Substitutions in a nanobody against a Fagaceae cystatin domain

The target is a cystatin domain-containing protein from Fagaceae, the beech and oak family, and the sequence may cover just one domain. All structures and binding effects here are computed, not measured, and may be mistaken.

Target sequence: MKALNCFYLLSLLTLSLYATAMGGTGVFLDKGGWQPIRDVKDPFIQTLGWISVTQHNKRTGPPLSFVEVFKADIRKDKGTYYRVDLTAKDRLVSKKYQAIILELEEGLDLMSFTPLGR

Starting nanobody: QVQLVESGGGLVQAGGSLRLSCAASGAFSSINAVTWFRQAPGKEREFVAAVLEKRPITTYLPSVKGRFTISRDNAKNTVYLQMSSLKPEDTAVYYCGGLLVTRGGPVKYYEYWGQGTQVTVSS

This is the structural model for those sequences.
């Protein structure tokens, strides 16, 4: 009973420190531990967006033209996950997408590429 | 302005090796990613490998992972694609490309492409 409560408190304390570093988003377990990337204009983050569109285009569907990443988040679990929200043109129409990229041992995998609506 | 020129292609037997070079002129150090693509006759262009800014972070087409290695030599303004255990299905024109991302104001990117180098793998 005391040991279980202590383990739970350590978990909450870890999440609280995490939230403080992320600008106070608080403990929200449904968020999955995503942390915002403050410098979204960092060339590495923009390159992740470009690579995601490029890899998506080689699979199926009409080709998209990358425009920019406008929001990004990072999550460290077994590896490093990046969640990037990007704009790309579908023919002449700008649309928004979300890509999730996993980095393992200096390699990247595109995990998902989905429309954000609107 | 950046210009990219590929070299090192040729005819090679299956199981053999080749090293492609992508030599950059101009402000190569401002390029945020260098990629290799390939296009076989009658097929769409296919992503092969990329190396991002530093440390280096690489990504590969699954079918070439473990056989191909991309690397960057900033002192020589050159990116290499070392290809080993080549198979006939690797036959294609290989293109290098570069991405420059601007900072400040609206974010923009600029793509640069080479003219390609032929790789032919005979059985």
């Amino acid at each position: 009973m005391k040991a279980l409560n202590c383990f739970y408190l350590l978990s909450l304390l870890t999440l609280s420190l995490y939230a403080t570093a992320m600008g106070g988003t608080g403990v929200f377990l449904d968020k999955g531990g995503w942390q915002p990337i403050r410098d979204v204009k960092d060339p590495f983050i923009q390159t992740l967006g470009w690579i995601s569109v490029t890899q998506h285009n080689k699979r199926t569907g009409p080709p998209l033209s990358f425009v920019e990443v406008f929001k990004a988040d990072i999550r460290k679990d077994k590896g490093t996950y990046y969640r990037v929200d990007l704009t790309a043109k579908d023919r002449l129409v700008s649309k928004k997408y979300q890509a999730i990229i996993l980095e393992l041992e200096e390699g990247l995998d595109l995990m998902s590429f989905t429309p954000l609506g609107r | 302005q950046v210009q990219l020129v590929e070299s090192g292609g040729g005819l090679v037997q299956a199981g053999g090796s080749l090293r492609l070079s992508c030599a950059a002129s101009g402000a190569f150090s401002s390029i945020n990613a260098v990629t290799w693509f390939r296009q076989a006759p009658g097929k769409e262009r296919e992503f092969v490998a990329a190396v991002l800014e530093k440390r280096p972070i690489t990504t590969y087409l699954p079918s070439v992972k473990g056989r191909f290695t991309i690397s960057r030599d900033n002192a020589k303004n050159t990116v290499y694609l070392q290809m080993s255990s080549l198979k006939p299905e690797d036959t294609a024109v290989y293109y290098c490309g570069g991405l420059l991302v601007t900072r400040g104001g609206p974010v923009k990117y600029y793509e640069y492409w080479g003219q390609g180098t032929q790789v032919t793998v005979s059985s």

Numbering runs sequentially along each chain, with no antibody scheme. The starting design lies across a target helix. Its CDR2 residues Leu52 and Ile57 cover the target's Phe44, while its Thr58 pairs backbone to backbone with the target's Glu106 and Leu108. The binder's Thr35, Leu99 and Glu111 surround the target's Trp50, and framework Phe37 and Phe47 rest on the target's Thr54. Other CDR3 residues reach the target's Lys41, Pro43, Gln46 and Phe66. Each trial alters the binder and is compared with the reference, the best design up to that point.

The first trial is R55G, in CDR2, and I read it as a large loss for predicted binding. The binder's Arg55 has no steady contact with the target, yet with glycine there the complex has no reliable pose. The contacts do not explain this, though glycine may leave the loop too flexible. The starting design remains the reference.

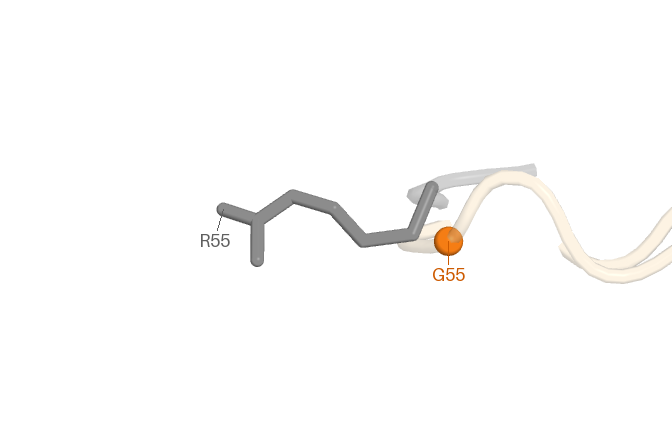
The R55G site, with no target residue near enough to draw; close-ups show the old side chain in gray, the new one in orange and target residues in blue. In every panel, a dashed line is a polar contact in that particular model; the discussion ignores those that don't recur across predictions.

In the A50W variant, predicted recognition of the target is poorer than in the reference. The binder's Ala50, in CDR2, only grazes the target's Ile51, whereas tryptophan lies against the target's Thr47, Ile51 and Leu108. The pose shifts, and although new contacts form elsewhere, the binder's Thr58 loses its backbone pairing with the target's Leu108. The bulky ring probably makes room for itself at the expense of that pairing. Alanine stays.

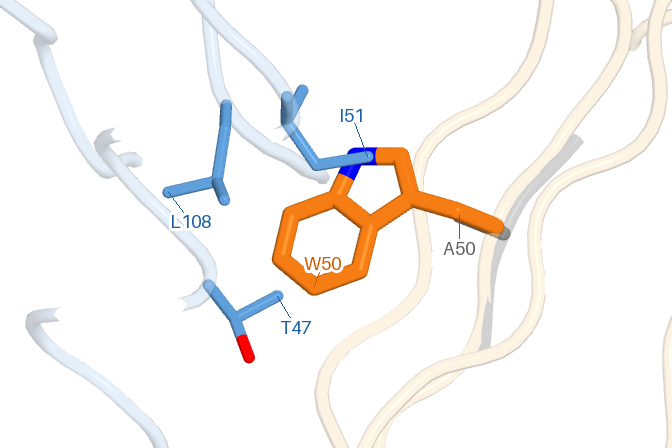
A50W with the target's Thr47, Ile51 and Leu108.

Incorporating I57L is expected to boost affinity. The binder's Ile57 touches the target's Phe44 and Leu108, and leucine keeps both while adding the target's Glu103 and Glu106. Nearby, the binder's Leu52 reaches the target's Leu108 and its Arg55 gains a salt bridge to the target's Glu103, although its Glu53 leaves the target's Phe44. Leucine branches farther from the backbone than isoleucine, which may let CDR2 settle more closely. This variant becomes the reference.

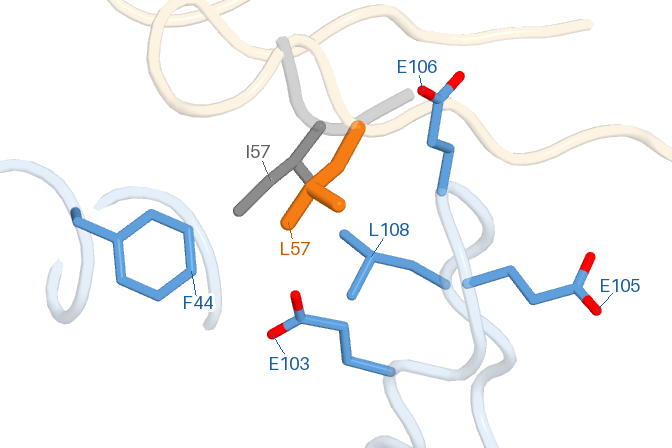
I57L with the target's Phe44, Glu103, Glu105, Glu106 and Leu108.

Next come T58M and V101Y together, a large loss for modelled binding. In the reference, Thr58 in CDR2 makes the backbone pairing and Val101 in CDR3 sits against the target's Pro43 and Gln46. The variant cannot be placed with confidence. Methionine might disturb the paired strand, or tyrosine might crowd the start of the target helix, but the trial cannot separate the two. Neither is kept.

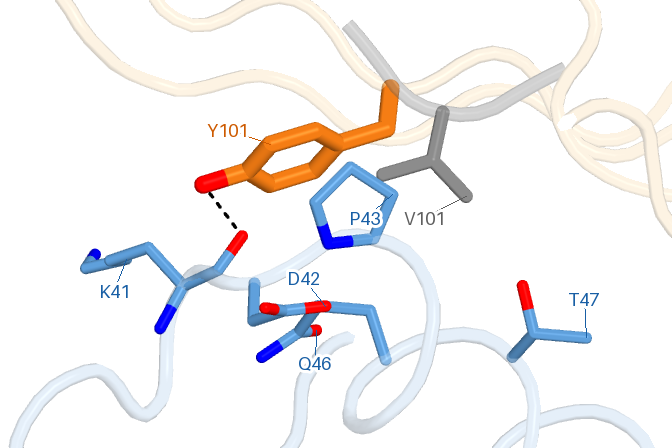
V101Y with the target's Lys41, Asp42, Pro43, Gln46 and Thr47.

With R55Y, computed recognition is weaker than in the reference. The binder's Arg55 now has a hydrogen bond to the target's Tyr82 as well as the salt bridge to the target's Glu103. Tyrosine makes neither and only brushes the glutamate. Losing the positive charge likely matters here, though the earlier glycine result, from a design without that bridge, suggests a further role for this side chain. Arginine stays.

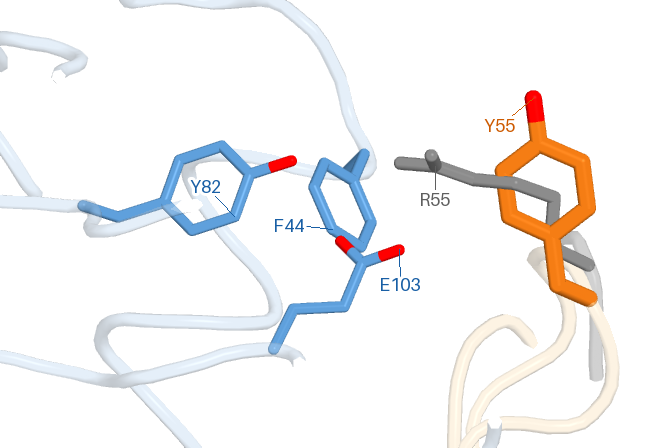
R55Y with the target's Phe44, Tyr82 and Glu103.

Incorporating L57G is predicted to reduce affinity sharply. The binder's Leu57 fills the space among the target's Phe44, Glu103, Glu106 and Leu108, and with glycine no dependable pose emerges. Since both isoleucine and leucine support a complex, the site appears to need a substantial nonpolar side chain. The reference is unchanged.

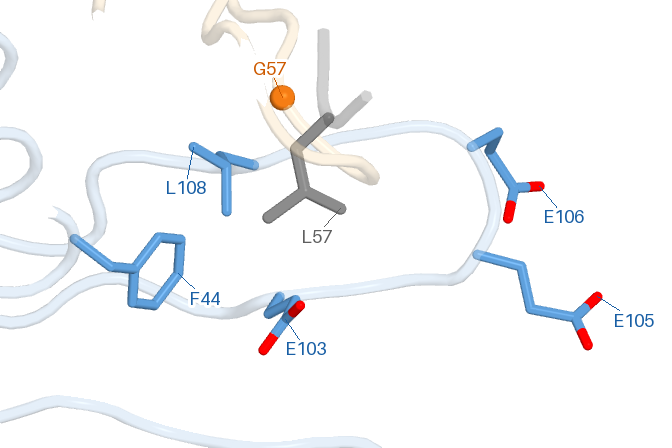
L57G with the target's Phe44, Glu103, Glu105, Glu106 and Leu108.

As I see it, L99D in CDR3 is a heavy loss for predicted binding. The binder's Leu99 lies against the target's Thr47 and Trp50, and the aspartate variant has no convincing placement. A short, charged side chain probably gives up the nonpolar contact with the indole ring and is costly to bury. Leucine stays.

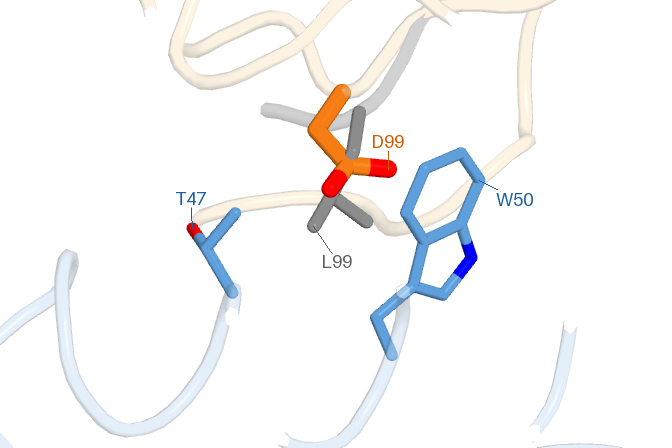
L99D with the target's Thr47 and Trp50.

In the variant combining L99S and Y109L, modelled recognition is far poorer than in the reference. Besides replacing Leu99, this removes the binder's Tyr109, which touches the target's Phe66 and Val67 and hydrogen-bonds to the Phe66 backbone. Again the pose is unresolved. Serine, like aspartate, would leave the target's Trp50 without its leucine partner, but this trial alone cannot assign the blame. Both substitutions are dropped.

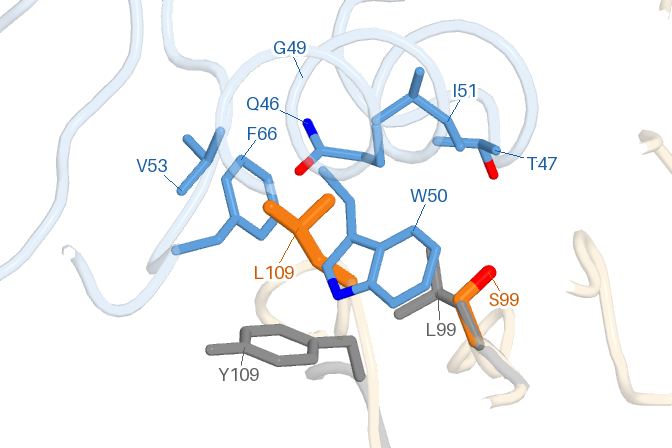
L99S and Y109L with target residues including Thr47, Trp50 and Phe66.

Incorporating K54H, in CDR2, should raise predicted affinity. The binder's Lys54 lies against the target's Phe44, and histidine does the same, so the contacts show no clear cause. A flat, mostly neutral ring may suit the phenylalanine better than a flexible, charged chain. Histidine joins Leu57 in the reference.

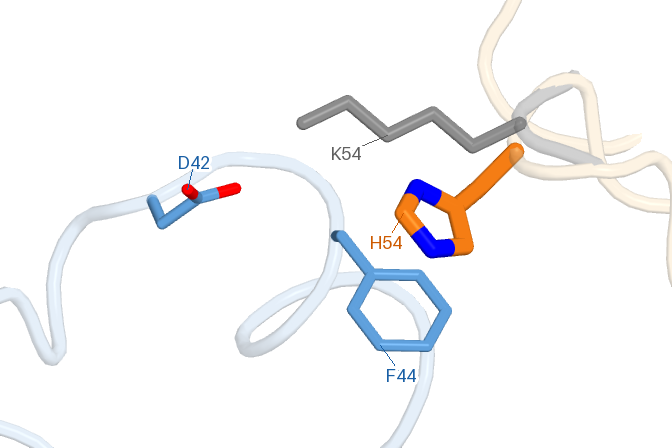
K54H with the target's Asp42 and Phe44.

I take T102I, in CDR3, to be a large loss for computed binding. Neither threonine nor isoleucine holds a steady contact with the target, but the pose moves. The binder's Phe47 leaves the target's Thr54, its His54 leaves the target's Phe44, and its Leu57 leaves the target's Glu103, while its Tyr109 picks up the target's Gln46. The effect looks indirect, perhaps through the shape of CDR3. Threonine stays.

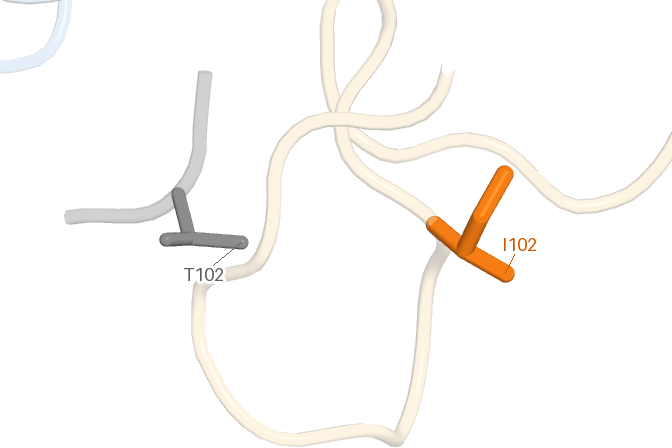
The T102I site, with no target residue near enough to draw.

With N32D and P56G together, predicted recognition improves over the reference. Position 32, in CDR1, only skims the target's Pro43 and Thr47 with either side chain, and position 56, in CDR2, likewise skims the target's Glu106. Elsewhere, the binder's Phe37 and Tyr109 both gain contact with the target's Trp50, and that tyrosine lets go of the target's Val67. A small adjustment around the tryptophan may account for the gain, but neither substitution can be credited alone. Both enter the reference.

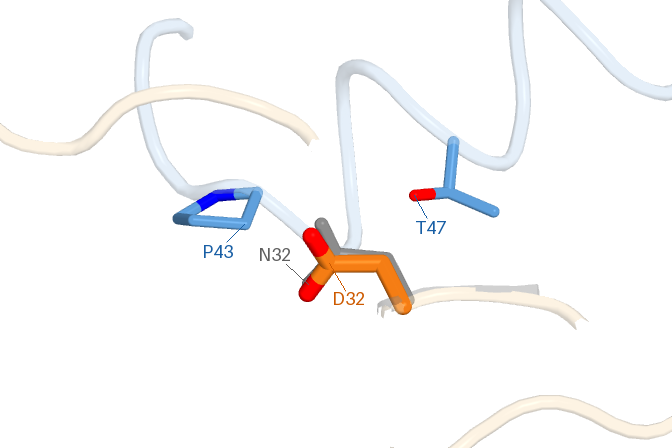
N32D with the target's Pro43 and Thr47.

Incorporating V107I is expected to leave affinity about the same. Valine and isoleucine at this CDR3 position both touch the target's Lys41 and Gln46. The extra carbon seems to fit without adding anything useful, and the reference keeps valine.

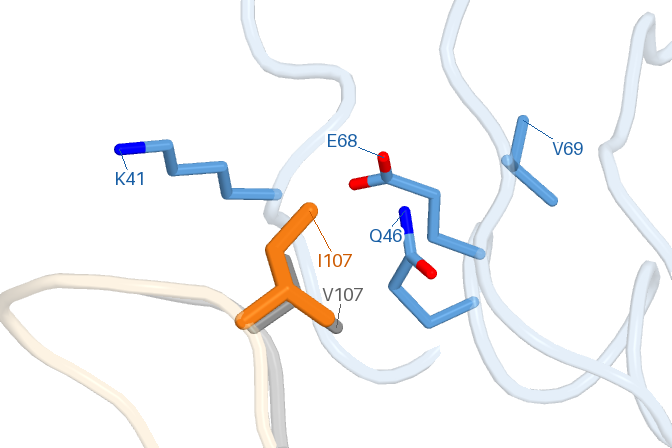
V107I with the target's Lys41, Gln46, Glu68 and Val69.

Pairing V107I with Y110P is, by my reading, a severe loss for predicted binding. The binder's Tyr110 has no steady target contact, yet the variant yields no trustworthy pose. Because V107I alone is neutral, the proline is the likely cause. It restricts the backbone and removes an amide hydrogen, which could distort CDR3 between the binder's Tyr109 and Glu111, both of which meet the target's Trp50. The pair is not kept.

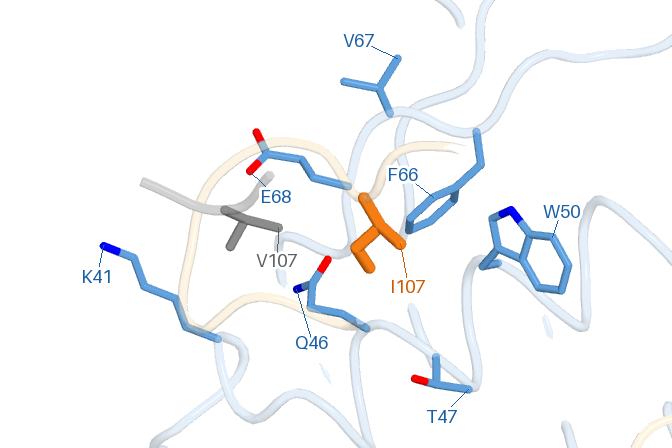
V107I with target residues including Lys41, Gln46 and Trp50.

In the variant with V34M and Y109L, modelled recognition roughly equals that of the reference. Position 34, in CDR1, makes no steady target contact before or after. Leucine at binder position 109 still touches the target's Trp50 and Phe66 but cannot make the tyrosine's hydrogen bond. That bond therefore seems dispensable, at least alongside Met34, which points toward L99S in the earlier pairing. The reference stands.

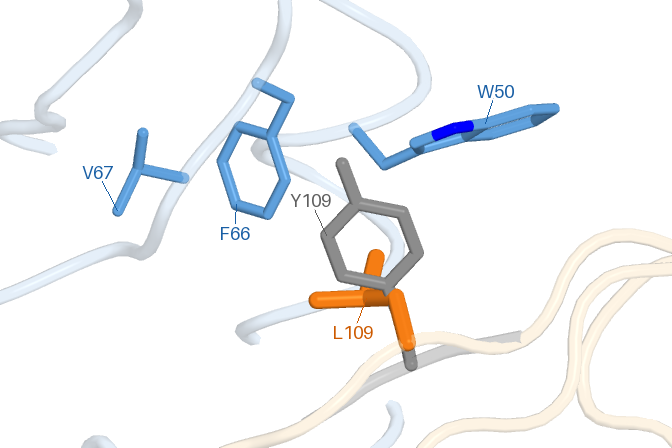
Y109L with the target's Trp50, Phe66 and Val67.

Incorporating G105P with Y109L is predicted to lower affinity. The binder's Gly105 lightly touches the target's Lys41, and proline has no steady contact. The binder's Leu109 now meets the target's Gln46 and Phe66 instead of Trp50 and Phe66. The binder's Ala33 gains contacts on the helix, but its Phe37 leaves the target's Trp50 and its Lys65 loses a salt bridge to the target's Asp109. Since Y109L is tolerated with V34M, I suspect the proline reshapes CDR3, though it is not tested alone. Neither is carried forward.

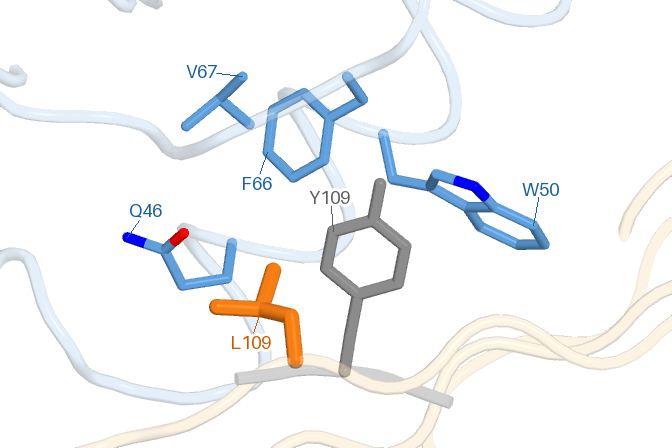
Y109L with the target's Gln46, Trp50, Phe66 and Val67.

To my eye, S30R in CDR1 is a non-event for predicted binding. Neither serine nor arginine engages the target steadily, so the added charge appears to find no partner. The binder's Tyr109 regains the target's Val67 without evident benefit, and serine stays.

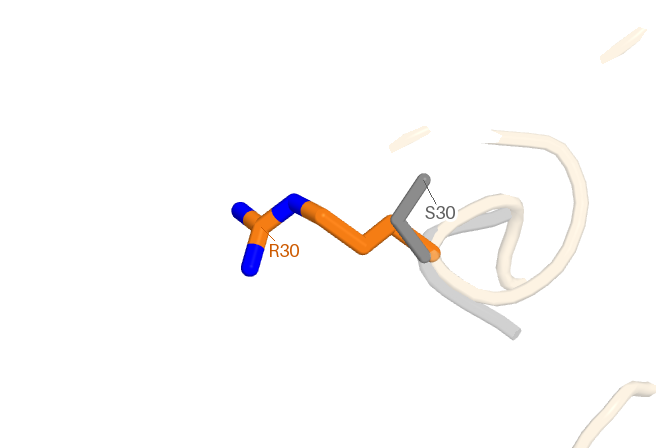
The S30R site, with no target residue near enough to draw.

The best design overall carries N32D, K54H, P56G and I57L. Its predicted binding is far better than that of the starting design, and its interface is modelled with confidence.

Final nanobody: QVQLVESGGGLVQAGGSLRLSCAASGAFSSIDAVTWFRQAPGKEREFVAAVLEHRGLTTYLPSVKGRFTISRDNAKNTVYLQMSSLKPEDTAVYYCGGLLVTRGGPVKYYEYWGQGTQVTVSS

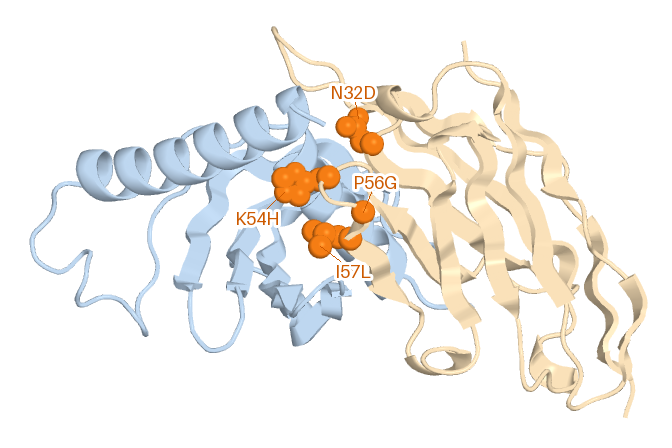
The whole final complex, with the target in pale blue, the binder in pale orange and the side chains that differ from the start as orange spheres.

The predictions favor a binder that covers two nonpolar patches on this target. At the target's Phe44 and Leu108, they favor leucine at binder position 57, beside Leu52, with histidine at 54 on the phenylalanine. At the target's Trp50, they favor leucine at binder position 99, supported by Thr35, Phe37 and a hydrogen bond from Glu111. Binder position 109 bridges the target's Trp50 and Phe66, where tyrosine serves and leucine can be tolerated. Around these patches, the best model keeps the binder's Arg55 against the target's Glu103 and the binder's Thr58 backbone paired with the target's Glu106 and Leu108. It also has Asp32 and Gly56, supported only as a pair.

The predictions disfavor glycine at binder position 55 or 57, tyrosine at 55, tryptophan at 50 and short polar side chains at 99, as well as the T58M and V101Y combination. They also argue for care with CDR3 positions that hardly touch the target, since isoleucine at 102 and the variants with proline at 105 or 110 all weaken modelled binding.